Side-chain swaps in a minibinder against a STAS domain-containing protein

The target is a STAS domain-containing protein from Sphingomonadaceae.

Target sequence: MALAATGDVPEEDRTVVLPGQCTTVHAQDIGVRLVLAADFDGDIVIDASGVESIGHATLQLLVAAHADAIANGHSFTIAAPSPAFVERVTACRLADAIGLDNQKEIHS

Starting binder sequence: SPDRDFMKMVLANMKPVEANVLSGKNPNSKEYKDFVRLSKKIRKELKKMIYSDDKKVRDRASDKYKAARDERDVVLEKLLAQ

Co-folded model of the target and the binder:
């Protein structure tokens, strides 16, 4: 399913804005947005600033998109990750798998 | 629905991701065993969604995938509480 060019997603073609509740219902739409963002120029930016909760299905999509971007020589960046996002990613031991691990050096 | 090429990438990354989640957890616990069982079901249904040429098979697999994914999310909460 194609997303509308100006729908609920920011107009920056490489940016995927995660909803506050990244539930199973949202995972399909997020997957489509990730495909479209990757198809634009290959680099992907994830805006995780609004995340209040995030399910495993959405995390698996982010892992896959990160691996794909890196394999093709492109960047994958988690912008402004919320505390809830960081907490869940850390609990699942997925920080490195989505490129968040570089930010964990800030804490000790 | 998600692009089949993207679903192949999801499938290829599932086992490593599952291994990270399960690391340090009790393999004899119900939550661990349920997570493993549901993860296998999810991979099975994803394979049908990716490789079947029959839309009806893909649609049924999608429904089964979503149900197993929802159940695994619940199990995950219990597993992470260990």
């Amino acid at each position: 399913m194609a997303l509308a060019a100006t729908g609920d997603v920011p107009e920056e073609d490489r940016t995927v804005v995660l909803p506050g509740q990244c539930t199973t219902v949202h995972a399909q739409d997020i997957g489509v947005r990730l495909v479209l963002a990757a198809d634009f120029d290959g680099d992907i930016v994830i805006d995780a600033s609004g995340v209040e909760s995030i399910g495993h299905a959405t995390l698996q999509l982010l892992v896959a998109a990160h691996a794909d971007a890196i394999a093709n020589g492109h960047s994958f960046t988690i912008a402004a990750p919320s505390p809830a996002f960081v907490e869940r990613v850390t609990a699942c031991r997925l920080a490195d798998a989505i490129g968040l691990d570089n930010q964990k050096e800030i804490h000790s | 629905s998600p692009d089949r090429d993207f679903m192949k990438m999801v499938l290829a990354n599932m086992k490593p991701v599952e291994a990270n989640v399960l690391s340090g957890k009790n393999p004899n616990s119900k939550e661990y065993k349920d997570f493993v069982r549901l993860s296998k079901k999810i991979r099975k249904e994803l394979k049908k969604m990716i490789y079947s040429d029959d839309k009806k098979v893909r649609d049924r697999a999608s429904d089964k995938y979503k149900a197993a994914r929802d159940e695994r999310d619940v199990v995950l909460e219990k597993l992470l509480a260990q």

All structures and binding changes described here are computed predictions, not experimental observations.

1. What happens with a swap of D to S at position 70 of the binder? Prediction: It destabilizes the complex relative to the starting design. D70, in helix 3, forms a hydrogen bond with target T24, whereas serine only grazes that residue. The shorter side chain probably cannot reach far enough to keep the bond. The starting design remains the current lead.

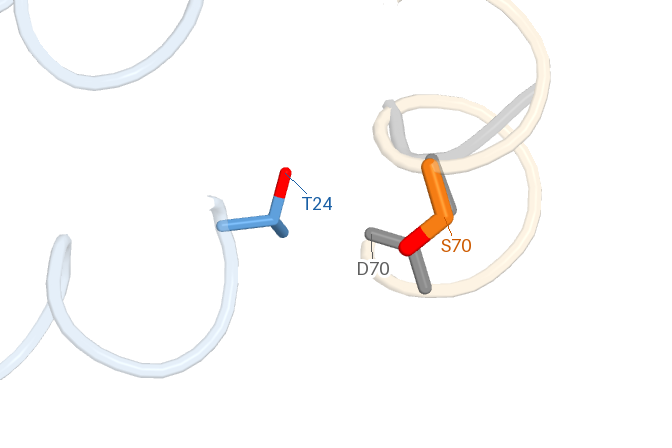
D to S at binder position 70 beside target T24, with the old side chain in gray, the new one in orange and the target in blue. Dashes in these pictures mark polar contacts in a single prediction; the text follows the consensus of the predictions, so the two can differ.

2. How does the binder respond to D to T at position 73? Prediction: The complex is strongly destabilized. D73, also in helix 3, hydrogen-bonds to the backbone of target H56. The threonine variant has no reliable modelled placement, so its contacts are unknown. A carboxylate may suit this backbone site better than a short, branched alcohol.

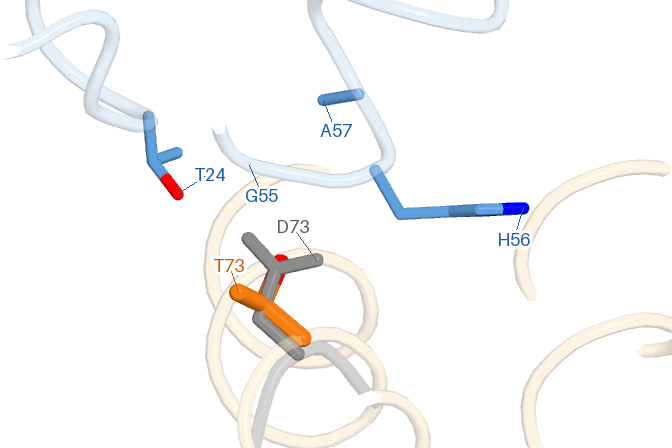
D to T at binder position 73, overlaid on the earlier design's pose, with target T24, G55, H56 and A57.

3. What does N to K at position 20 do? Prediction: This swap greatly destabilizes the complex. In binder helix 1, N20 hydrogen-bonds to the backbone of target R93 and rests against R93 and L94. How the lysine variant would sit is uncertain, but a long, charged chain plausibly fits less well than a compact amide.

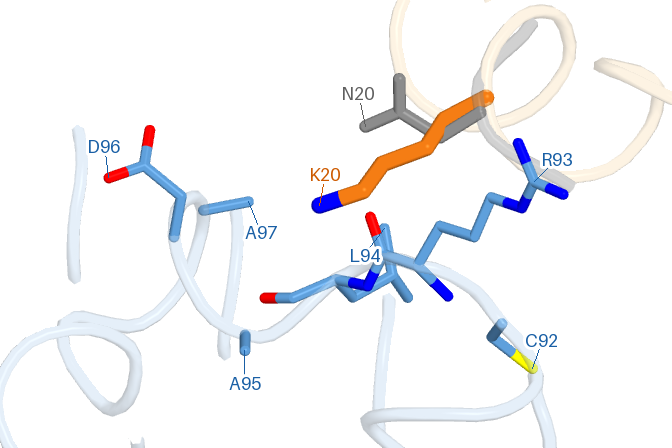
N to K at binder position 20, overlaid on the earlier design's pose, with target C92 through A97.

4. What about M to I at position 9? Prediction: The swap stabilizes the complex. Both side chains lie against target A64 and D68 from binder helix 1, so the contacts alone do not explain the gain. Isoleucine is less flexible and may give up less freedom on covering the same patch. The I9 variant becomes the current lead.

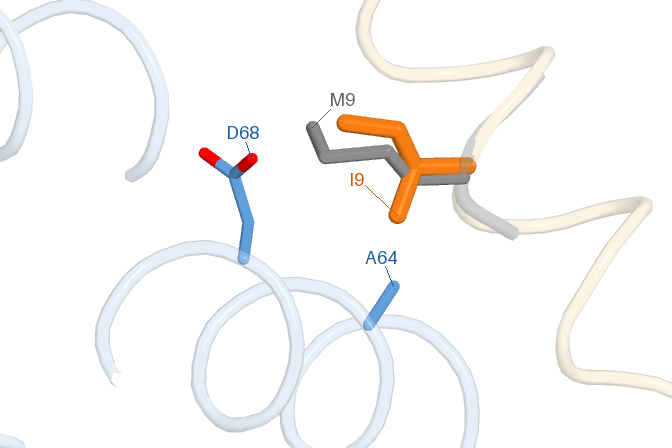
M to I at binder position 9, with target A64 and D68.

5. How does R to K at position 69 compare with the current lead? Prediction: It destabilizes the complex by a wide margin. R69, in binder helix 3, leans on target T24 and hydrogen-bonds to its backbone. The lysine variant cannot be placed with confidence. Since both residues are positive, charge alone appears insufficient here, and arginine's broad, flat end may matter.

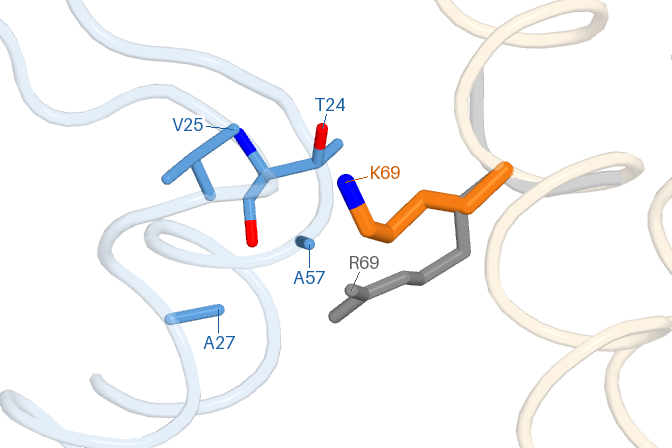
R to K at binder position 69, overlaid on the earlier design's pose, with target T24, V25, A27 and A57.

6. With I9 in the binder, what comes of N to K at position 20? Prediction: Again the complex is strongly destabilized. In the current lead, N20 touches target R93 and bonds to its backbone, while lysine once more leaves the binding arrangement unresolved. The swap at position 9 does not make lysine acceptable here.

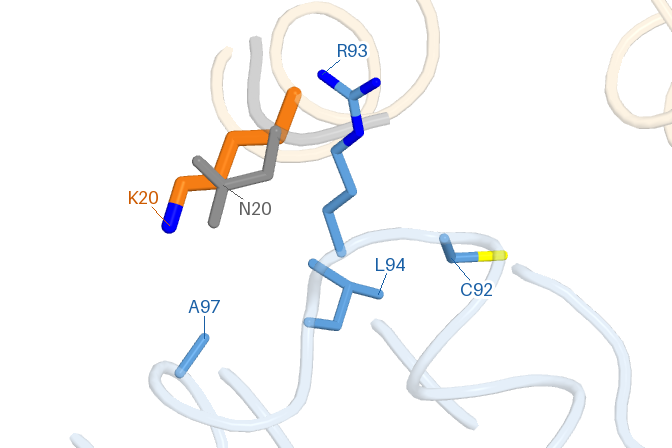
N to K at binder position 20, with target C92, R93, L94 and A97.

7. What is the effect of V to L at position 10? Prediction: A large destabilization follows. V10, in binder helix 1, nestles against target L61 and A64, while leucine meets Q60 and L61. Over in helix 3, binder R69 and D70 both lose their hydrogen bonds to target T24, suggesting that the extra bulk shifts the way the binder sits.

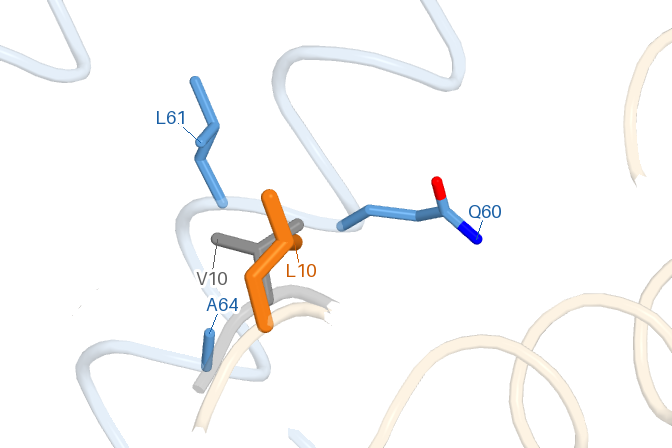
V to L at binder position 10, with target Q60, L61 and A64.

8. How does N to L at position 13 fare? Prediction: It sharply destabilizes the complex. N13, in binder helix 1, lies against target V63. Leucine might seem a natural partner for valine, but the variant yields no dependable structure of the complex, and the old contact does not explain why asparagine is preferred.

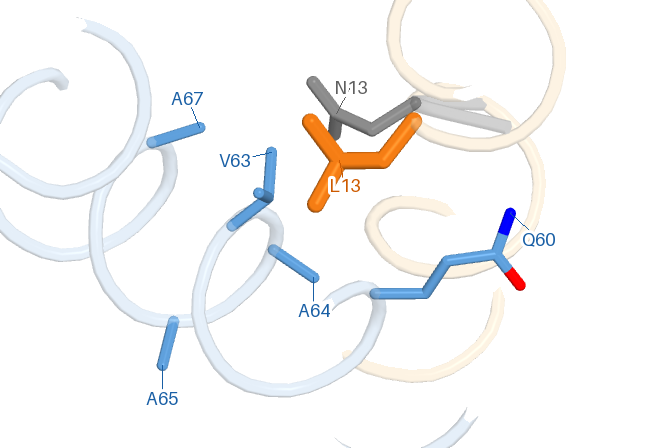
N to L at binder position 13, overlaid on the earlier design's pose, with target Q60, V63, A64, A65 and A67.

9. What follows from D to E at position 70? Prediction: The complex is destabilized. Glutamate keeps the charge and touches target T24, but lacks aspartate's hydrogen bond. Binder R69 also loses its contact and backbone bond with T24, although binder R72 gains a hydrogen bond to target H56. The added methylene probably spoils the local geometry.

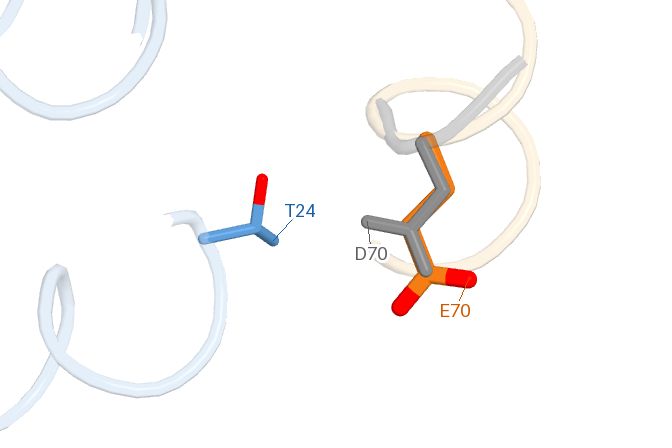
D to E at binder position 70, with target T24.

10. What does D to M at position 3 change? Prediction: It greatly destabilizes the complex. D3 only brushes target V35, and the methionine variant's placement is uncertain, so contacts offer little explanation. Aspartate often steadies the first turn of a helix, and it may do so in binder helix 1.

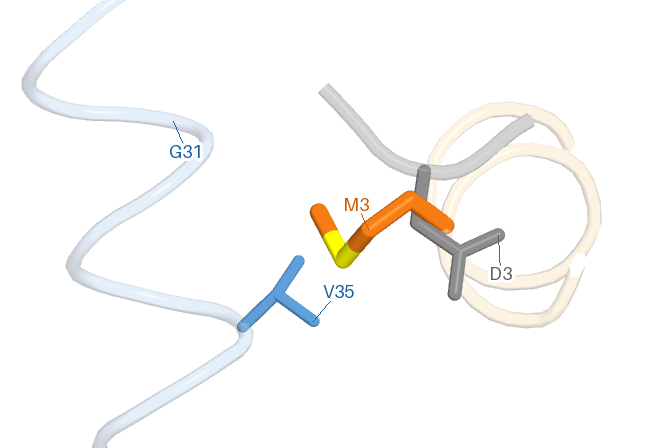
D to M at binder position 3, overlaid on the earlier design's pose, with target G31 and V35.

11. What happens with E to R at position 77? Prediction: Strong destabilization results. E77, in binder helix 3, forms a salt bridge with target R88. No trustworthy arrangement emerges for the variant, but reversing the charge would presumably turn that attraction into repulsion.

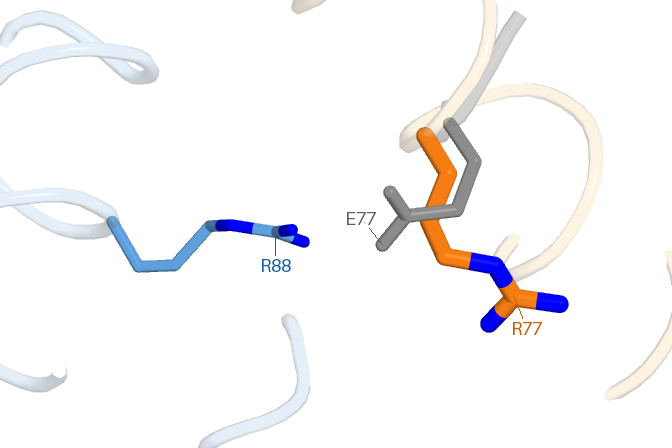
E to R at binder position 77, overlaid on the earlier design's pose, with target R88.

12. How does the complex respond to F to V at position 6? Prediction: It is greatly destabilized. From binder helix 1, F6 spreads across a hydrophobic patch made of target L34, V35, L61, A64 and A65. Valine reaches only target G31 and V35, likely leaving much of the patch unfilled. Binder V10 also loses contact with target A64, and binder V17 with target Q60.

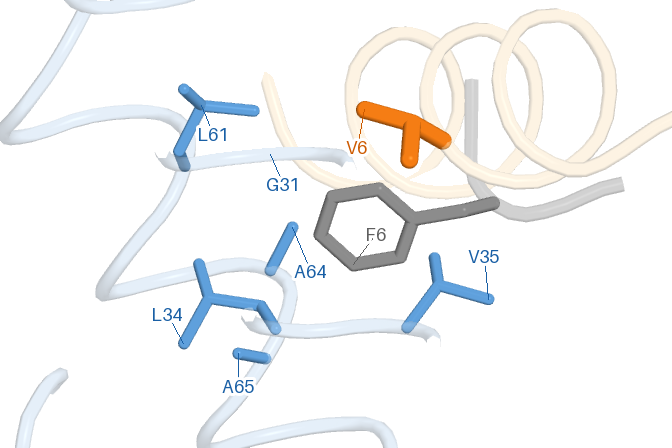
F to V at binder position 6, with target G31, L34, V35, L61, A64 and A65.

13. What about D to T at position 70? Prediction: The swap strongly destabilizes the complex. Threonine scarcely meets target T24, where aspartate makes a hydrogen bond. Serine, glutamate and threonine all give up this bond and all fare worse, which suggests that it matters. Threonine's larger penalty may reflect its branched shape, often unfavorable in a helix.

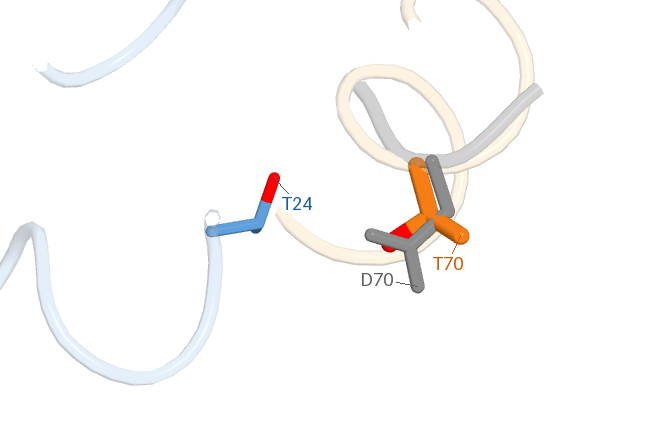
D to T at binder position 70, with target T24.

14. What comes of K to N at position 66? Prediction: The complex is stabilized. K66, in binder helix 3, hydrogen-bonds to target Q28, while asparagine has no consistent partner on the target. Binder R72 gains a hydrogen bond to target H56, and binder R69 loses its bond to the backbone of target T24. The helix may settle more comfortably, though these contacts do not clearly explain the gain. The current lead now carries I9 and N66.

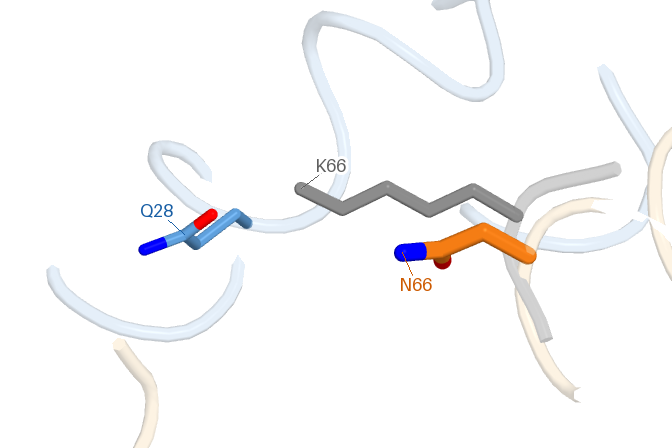
K to N at binder position 66, with target Q28.

15. What does P to R at position 2 do? Prediction: Stability is essentially unchanged. Proline, at the start of binder helix 1, makes no lasting contact with the target, whereas arginine lies against target D39 and forms a salt bridge. The cost of ordering and desolvating a flexible side chain may cancel the attraction. The current lead keeps P2.

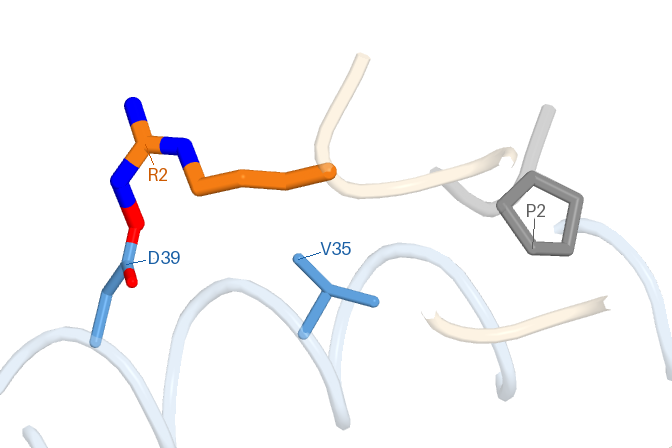
P to R at binder position 2, with the old binder overlaid on the new pose, beside target V35 and D39.

16. How does N to R at position 20 fare? Prediction: It destabilizes the complex. Arginine preserves the hydrogen bond to the backbone of target R93 and the contacts with R93 and L94, and adds a salt bridge to target D96. The loss is therefore not evident from the contacts. Taken with the lysine trials, it suggests that long, positive side chains suit this site poorly.

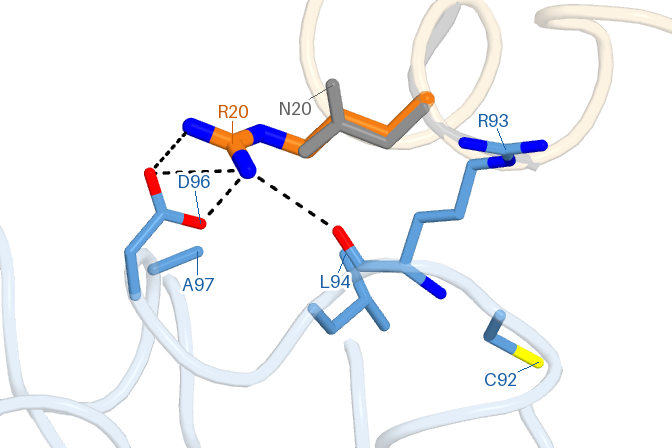
N to R at binder position 20, with target C92, R93, L94, D96 and A97.

17. What is the effect of F to W at position 6? Prediction: The complex is destabilized. Tryptophan covers the same target residues as phenylalanine, namely L34, V35, L61, A64 and A65, but binder N13 moves from target V63 to A64. The larger ring may nudge helix 1 out of place. With valine also disfavored, phenylalanine looks the closest fit of the three.

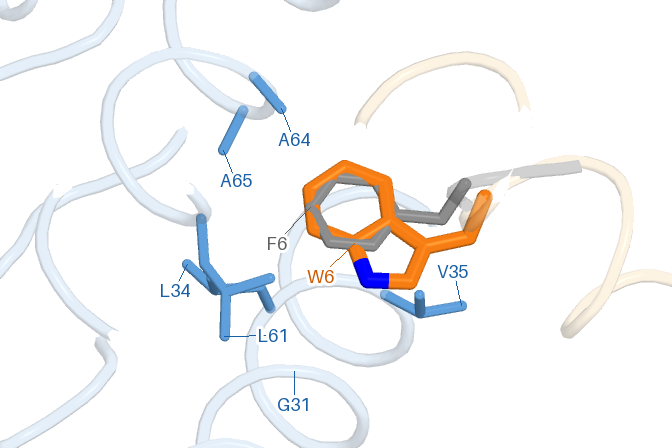
F to W at binder position 6, with target G31, L34, V35, L61, A64 and A65.

18. What follows from R to F at position 69? Prediction: This swap stabilizes the complex. In the current lead, R69 touches target A57 and hydrogen-bonds to target Q60, while phenylalanine rests against target H56 and A57. Binder N13 gains a backbone hydrogen bond with target Q60, binder N66 meets target T24, and binder D73 regains its bond to the backbone of target H56. In exchange, binder N20 and V21 lose contact with target L94 and H56 respectively, and binder R72 loses its bond to target Q60. A broad, flat group seems to suit this site, which would also fit lysine's poor showing. F69 is carried forward.

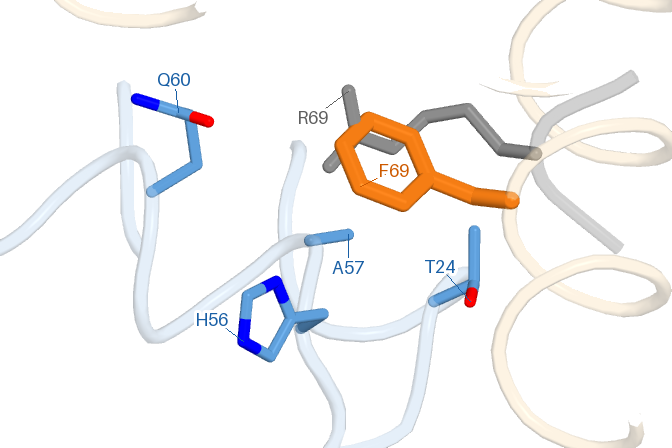
R to F at binder position 69, with target T24, H56, A57 and Q60.

The best design in the series combines M to I at position 9, K to N at position 66 and R to F at position 69. Together these swaps are predicted to stabilize the complex greatly relative to the start.

Final binder sequence: SPDRDFMKIVLANMKPVEANVLSGKNPNSKEYKDFVRLSKKIRKELKKMIYSDDKKVRDRASDKYNAAFDERDVVLEKLLAQ

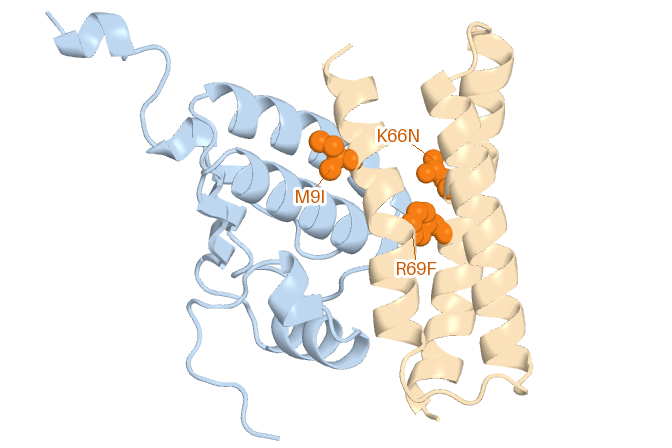
The whole final complex, with the target in pale blue, the binder in pale orange and the side chains that differ from the start as orange spheres.

What does this target want from a binder? Along binder helix 1, the predictions favor closely sized hydrophobic side chains over the target surface around V35, L61, A64 and A65: phenylalanine at 6, isoleucine at 9 and valine at 10. Farther along they favor compact amides, with N13 beside target Q60 and V63, and N20 bonded to the backbone of target R93.

Along binder helix 3, they favor an aromatic ring at 69 against target H56 and A57, and asparagine over lysine at 66. Acidic side chains supply polar anchors: binder D70 for target T24, binder D73 for the backbone of target H56, and binder E77 for target R88.

The predictions argue against shrinking or enlarging binder F6, placing leucine at 10 or 13, using long positive residues at 20 or lysine at 69, and replacing the acidic anchors or D3. Added salt bridges at 2 and 20 bring no predicted gain, so a side chain's fit appears to matter more than whether it makes a new contact.